# Minibinder contacts on an Acinetobacter nucleotidyltransferase family protein

The target, a nucleotidyltransferase family protein from Acinetobacter (possibly a single domain): MHQPQKINENLERIIRSHTELLEILEYLSEIQPQAYVCAGIIRNLVWSYLHGQNYVLKRTEVDVIFYDADDLNQVHAQYLSQQLSQRFPKIEWDVTNQAFVHQWYRLESGECIEPLHSIVEALSLWPETATAIAVHLLKNGHLDVIAPFGLTDLFGLKLRWNNALVSHEIFMQRVNSKKFLERWSNLKLIVDE

The starting 82-residue minibinder: SKEEQIEEIKKERKVAEDKAFKEFKEAMAENGLDPESLELALMLDGDPHSEDLRILRKLKKIQKAKIIKIWQIANKKIEAVQ

The target site combines an aromatic patch (Trp104, Tyr105) beside Arg106, a basic cluster (Arg43, Arg174, Lys178, Arg183) and acidic strands (Glu61, Asp63, Asp94). The binder meets it with three helices and the loop after helix 2.

All structures and binding outcomes here are computed, not measured. Each mutant is made from, and compared with, the parent sequence, meaning the best design so far.

## The binder's acidic loop and flanking helices

The first mutant carries A41Y, D45L and I67S. Binder Ala41 hydrogen-bonds through its backbone to target Arg174, loop residue Asp45 forms salt bridges with target Arg43 and Lys178, and Ile67 in helix 3 rests against target Gln103 and Trp104. In the presence of these replacements, predicted binding appears diminished. The binder shifts, Tyr41 finds no stable partner and Leu45 only grazes target Glu61, while Ser67 stays on target Gln103 and Trp104. Losing the charge that faces the basic cluster is a likely cost.

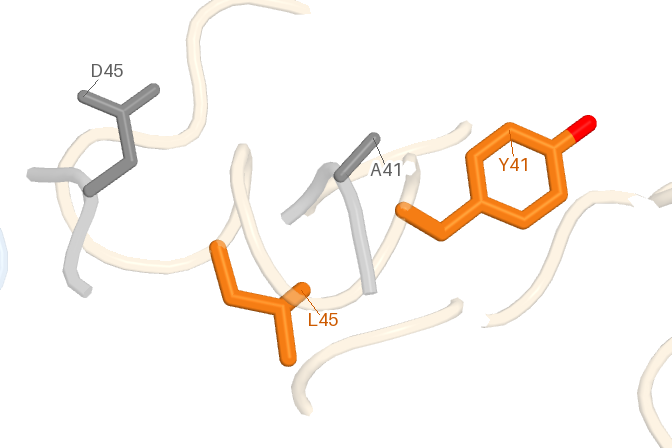
D45L and A41Y, with the old binder overlaid on the new pose, old side chains gray and new ones orange; target residues, blue in other close-ups, are too distant to draw. Each close-up shows one of several predicted models, with close polar atoms joined by dashes; some don't hold up in repeat predictions, and the text doesn't count them.

A41Y is next paired with D47W and R54W. Binder Asp47 hydrogen-bonds to target Asn44 and pairs with target Arg183, while Arg54 in helix 3 sits near the like-charged target Arg59. Here the replacements lower predicted binding. In a shifted pose, Tyr41 meets target Glu108 and Ile170, but neither tryptophan gains a firm hold. The lost polar contacts of Asp47 may outweigh any relief from repulsion.

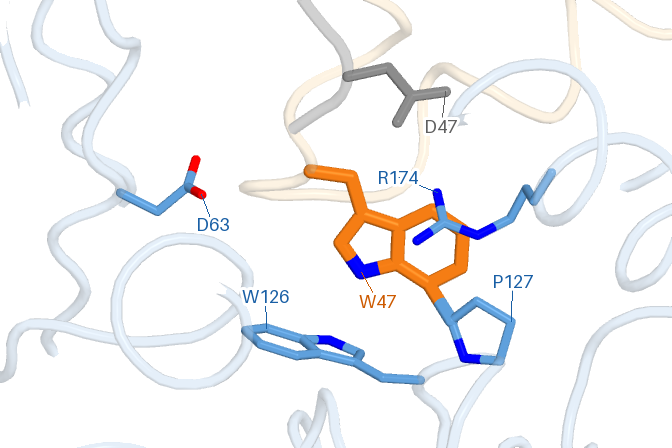
D47W with target Asp63, Trp126, Pro127 and Arg174, the old binder overlaid on the new pose.

K64V and N75Y both alter helix 3. Binder Lys64 pairs with target Asp94, hydrogen-bonds to target Val95 and Thr96, and lies against target Trp104; Asn75 hydrogen-bonds to target Asn73. Upon these replacements, the complex is predicted to form far less readily. No reliable pose emerges, but a short, uncharged valine presumably cannot span the target's Trp104 and Asp94 as lysine does.

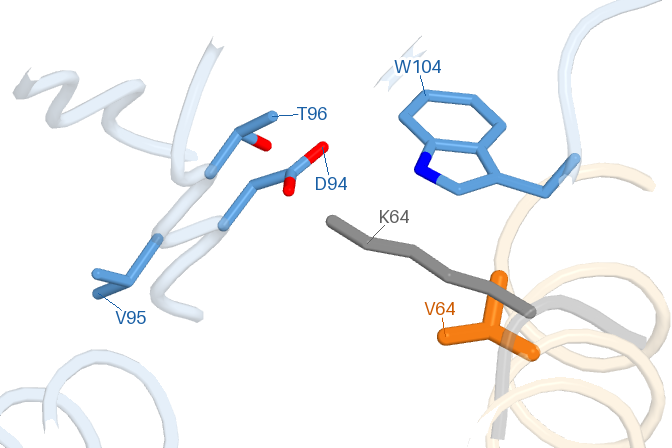
K64V overlaid on the parent's pose, with target Asp94, Val95, Thr96 and Trp104.

F21S in helix 1 comes with the loop replacements E36H and L44F. Binder Phe21 lies against target Trp104 and Arg106, Glu36 brushes target Glu108, and Leu44 touches target Trp126. When these are introduced into the parent sequence, modelled binding is weakened. His36 settles on target Glu108 and Phe44 adds target Pro127, but Ser21 is disengaged and binder Asp18 loses its salt bridge to target Arg106. A looser helix 1 may be responsible.

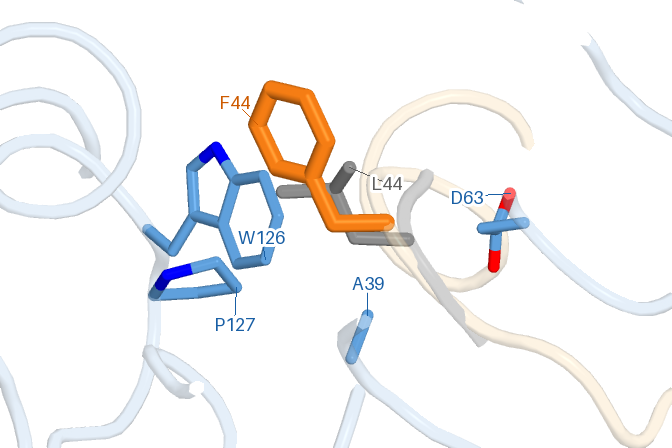
L44F with target Ala39, Asp63, Trp126 and Pro127.

## Around the target's Trp104, Tyr105 and Arg106

L40Y, A41V and M43F all fall in helix 2. Binder Leu40 touches target Glu108 and Ile170, Met43 touches target Trp104 and Tyr105, and the backbones of Ala41 and Met43 bond to target Arg174. In the presence of this set, predicted binding appears essentially unaffected, and the parent sequence is kept. Tyr40 and Val41 disengage, while Phe43 nestles against target Tyr105, Pro127 and Leu165. New packing by binder Leu38 and Leu42 may help balance the losses.

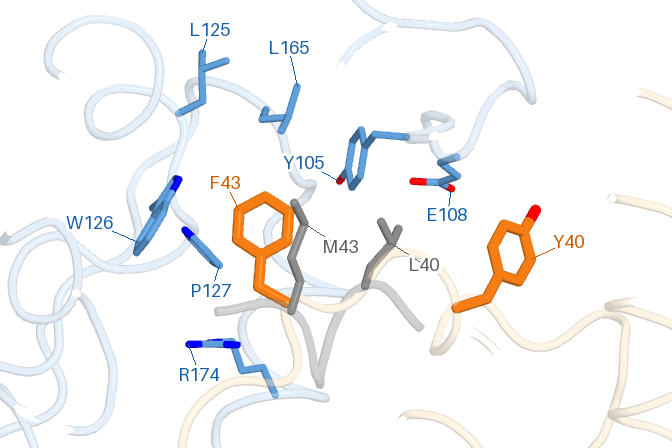
M43F and L40Y with target residues including Tyr105, Glu108, Pro127 and Leu165.

F21Q, K64R and I67M replace binder residues that all touch target Trp104, including the lysine paired with target Asp94. Here the replacements raise predicted binding, and the mutant becomes the parent sequence. Arg64 keeps the salt bridge and, like Met67, stays against target Trp104. Gln21 only skims target Arg106, which now pairs with binder Glu17, and binder Gln63 gains a hydrogen bond to the target's Trp104 backbone. Long, flexible side chains may fit well around the indole, though no single replacement can be credited.

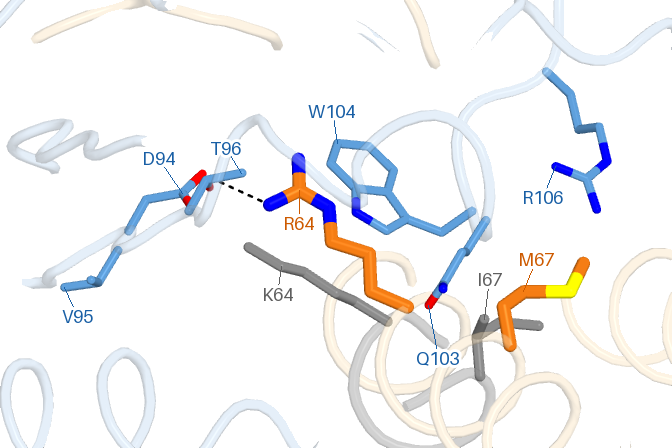
K64R and I67M with target residues including Asp94, Thr96, Gln103 and Trp104.

A41V is combined with the reversion M67I. Binder Ala41 now sits against target Arg174, its backbone bonding to that residue and target Lys178, while Met67 touches target Trp104. Upon these replacements, the modelled complex forms less readily. Ile67 contacts target Gln103 and Trp104, but Val41 has no lasting partner, and the new bonds from binder Glu17 and Gln63 disappear. These lost polar contacts plausibly explain the decline.

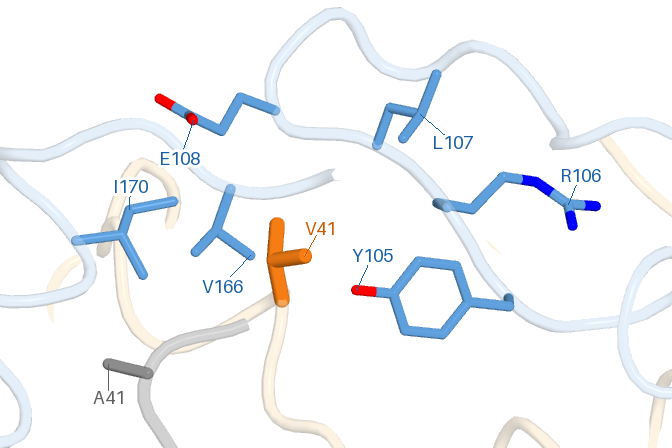
A41V with target residues including Tyr105, Glu108 and Ile170, the old binder overlaid on the new pose.

The next mutant carries Q21F, E39Q and L40F. Binder Gln21 skims target Arg106, Glu39 has no regular partner, and Leu40 touches target Ile170 while its backbone bonds to target Arg174. When these enter the parent sequence, predicted binding is left essentially unchanged, so none is kept. The binder shifts, placing Phe21 on target Arg106, Gln39 on target Tyr105 and Glu108, and Phe40 on target Gln173 and Arg174. Losses elsewhere, including binder Gln63's hydrogen bond, may cancel the gains.

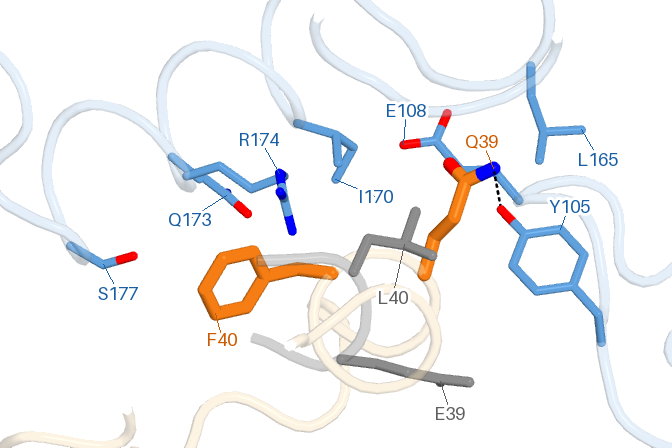
L40F and E39Q with target residues including Tyr105, Glu108, Gln173 and Arg174.

Q21F returns with E17D and M43F. Binder Glu17 pairs with target Arg106 near Gln21, and Met43 touches target Tyr105. Here the set lowers computed binding. The shorter Asp17 hardly reaches target Arg106, although binder Asp18 and Phe21 engage it instead. Phe43 trades target Tyr105 for Pro127, and binder Leu40 leaves target Ile170, suggesting that helix 2 is less well seated.

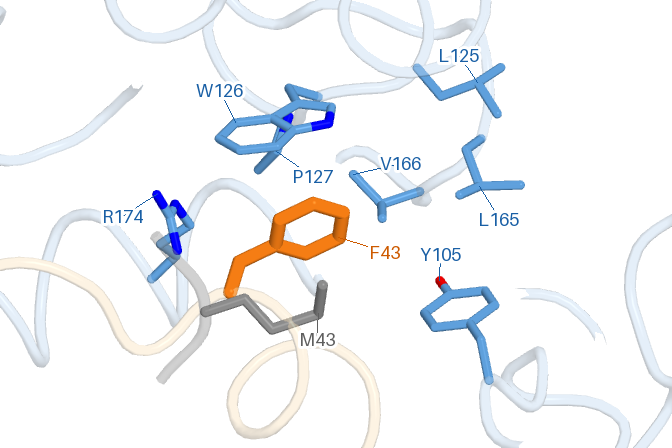
M43F with target residues including Tyr105, Pro127 and Arg174.

## Binder helices 2 and 3 along the aromatic patch

L42R and M43R put positive charges into helix 2. Binder Leu42 lightly touches target Arg174 and Lys178, and Met43 contacts target Tyr105 and Arg174. In the presence of both arginines, predicted binding appears diminished. Neither holds on to the target, the pose moves, and binder Asp45 loses its salt bridge to target Lys178. Repulsion from the basic cluster is a reasonable explanation.

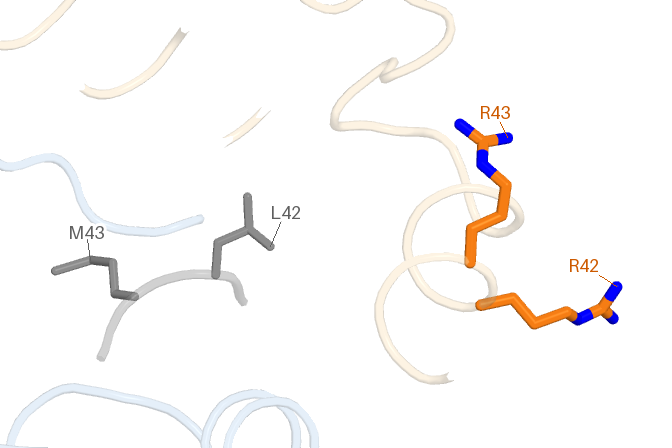
M43R and L42R, with the old binder overlaid on the new pose and no target residue near enough to draw.

Q21F, M43L and W71R span all three helices. Binder Gln21 skims target Arg106, Met43 meets target Tyr105 and Arg174, and Trp71 covers target His102 and Gln103. Upon these replacements, the complex is expected to form much less readily. In a shifted pose, Phe21 touches target Arg106 and Gly110, Leu43 only target Pro127, and Arg71 only target Gln103. Losing the broad indole and methionine's reach could both contribute.

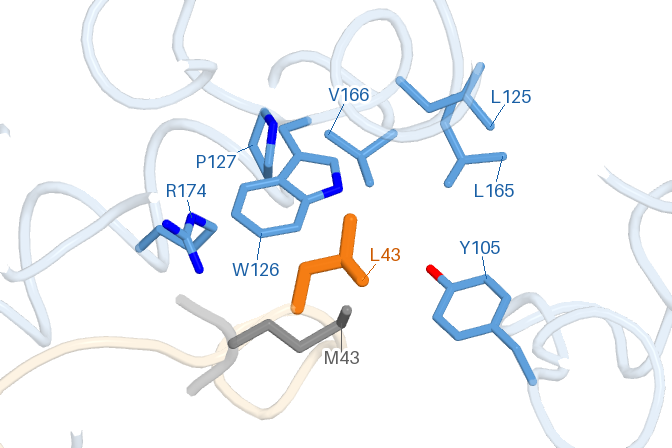
M43L with target residues including Tyr105, Pro127, Leu165 and Arg174.

L40F is now paired with Q63Y. Binder Leu40 contacts target Ile170 and Arg174, and Gln63 in helix 3 bonds to the target's Trp104 backbone. When the pair is introduced, predicted binding is improved, and this mutant becomes the parent sequence. The pose shifts, with Phe40 against target Gln173 and Arg174 and binder Glu39 reaching target Tyr105 and Leu107. Tyr63 keeps the hydrogen bond and also lies against target Trp104. That dual role may distinguish this mutant from the earlier one with L40F, though neither replacement is tested alone.

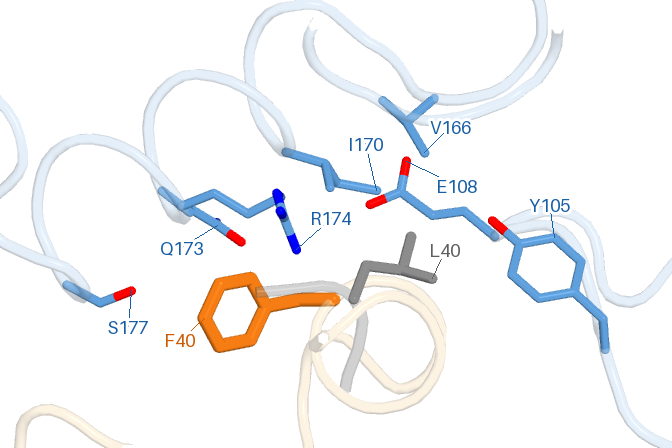
L40F with target residues including Ile170, Gln173, Arg174 and Ser177.

L42R, M43F and W71H follow. Binder Leu42 now lies along target Trp104, Tyr105 and Arg106, Met43 sits among target Tyr105, Pro127, Leu165 and Val166, and Trp71 covers target His102 and Gln103. Here the replacements sharply lower predicted binding. Arg42 bonds to target Gln98 and Phe43 remains well surrounded, so their contacts do not explain the drop. It may partly reflect His71 missing target His102, and binder Glu39 leaving target Leu107 and Glu108.

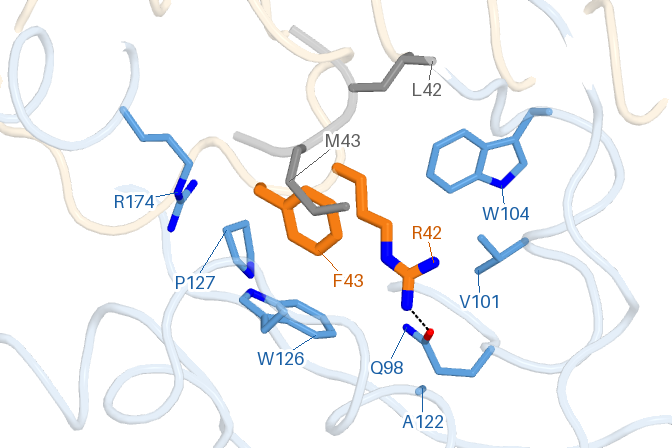
M43F and L42R with target residues including Gln98, Trp104, Trp126 and Pro127.

## The target's charged surfaces and their neighbours

L42K and D45T alter binder Leu42, on the aromatic patch, and Asp45, which now pairs with target Arg43, Arg174 and Lys178. Upon these replacements, the modelled complex forms far less readily. The binder cannot be placed with confidence. Removing an acid while adding a base probably makes it a poor match for the basic cluster.

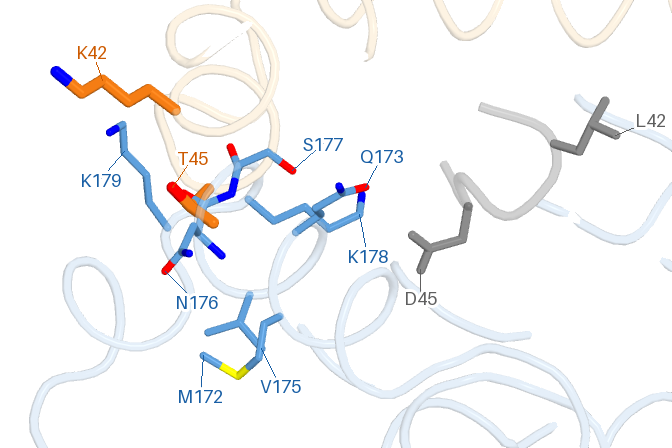
D45T and L42K overlaid on the parent's pose, with target residues including Arg174, Lys178 and Lys179.

Another mutant combines L42F, L53S and R64W. Binder Leu42 lines the aromatic patch, Leu53 in helix 3 touches target Ser177, and Arg64 engages target Asp94, Thr96 and Trp104. In the presence of these replacements, predicted binding appears greatly diminished. The binder moves, leaving Ser53 unengaged, Phe42 with only target Tyr105, and Trp64 with only target Trp104. Packing alone seems unable to stand in for arginine's charge and hydrogen bonding.

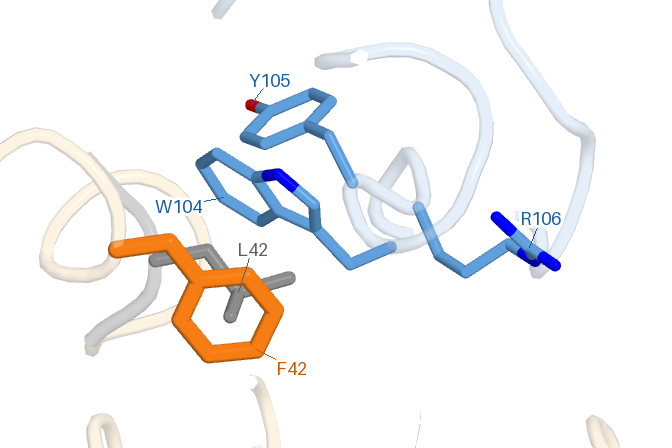
L42F with target Trp104, Tyr105 and Arg106.

P48N and M67I replace the binder's loop residue Pro48, which rests on target Glu61, and Met67, which rests on target Trp104. When they enter the parent sequence, computed binding is left about the same, and they are not kept. Asn48 hydrogen-bonds to target Glu61 and Lys178, and Ile67 adds contact with target Gln103. The gains may be offset by lost salt bridges, from binder Asp47 to target Arg183 and binder Arg57 to target Glu61.

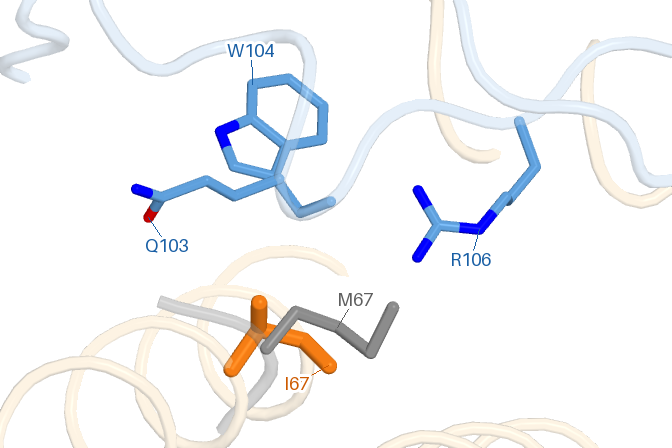
M67I with target Gln103, Trp104 and Arg106.

D47Y and Q72F exchange polar residues for aromatic ones. Binder Asp47 bonds to target Asn44 and Arg183, and Gln72 in helix 3 bonds to the backbone of target Leu72 and Asn73. Here the pair lowers predicted binding. Tyr47 lies against target Arg183 and Phe72 against target Leu72 and Asn73, but this packing apparently does not repay the lost polar bonds.

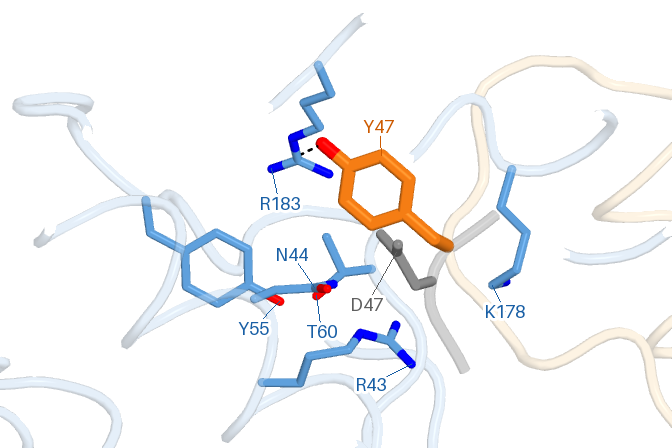
D47Y with target residues including Arg43, Asn44, Lys178 and Arg183.

D45A and Y63K replace binder Asp45, at the basic cluster, and Tyr63, on target Trp104. Upon these replacements, the complex is predicted to form much less readily. There is no dependable pose to inspect, but losing salt bridges and aromatic packing together is a likely cause.

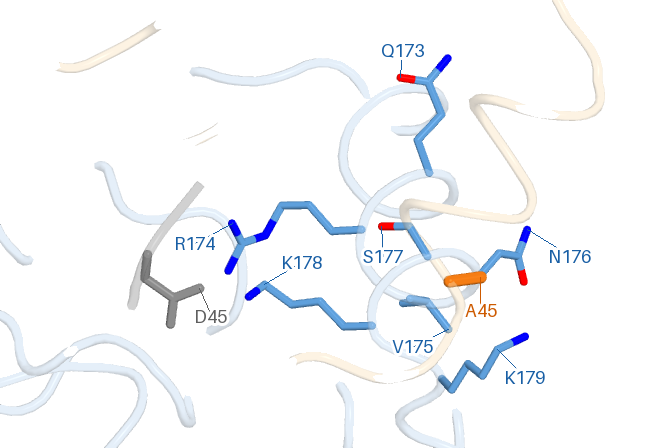
D45A overlaid on the parent's pose, with target residues including Arg174, Ser177 and Lys178.

## The whole interface

The best design carries F21Q, L40F, Q63Y, K64R and I67M. Its interface is confidently modelled, and its predicted binding is far better than that of the starting design.

Its sequence: SKEEQIEEIKKERKVAEDKAQKEFKEAMAENGLDPESLEFALMLDGDPHSEDLRILRKLKKIYRAKMIKIWQIANKKIEAVQ

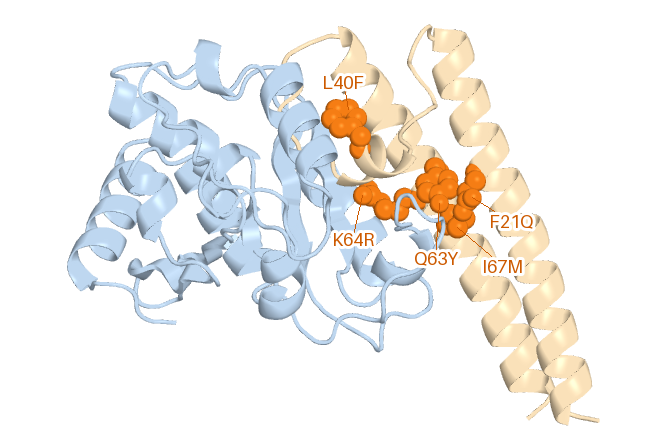
The final complex, with the target pale blue, the binder pale orange and side chains that differ from the start as orange spheres.

Because every mutant combines replacements, preferences at single positions are inferences. Around target Trp104, the predictions favor a binder with tyrosine at 63, a long basic side chain at 64 that reaches target Asp94, methionine or isoleucine at 67, and tryptophan at 71. In helix 2, they favor leucine at 42 and methionine at 43 against target Tyr105, with phenylalanine at 40 when accompanied by Tyr63. In the binder's loop, they favor aspartates at 45 and 47 facing the basic cluster.

The predictions argue against positive charge at binder positions 42 and 43, tyrosine at 41, and loss of the base at 64 or the indole at 71. They also disfavor giving up either loop aspartate, even for a larger side chain that offers more packing.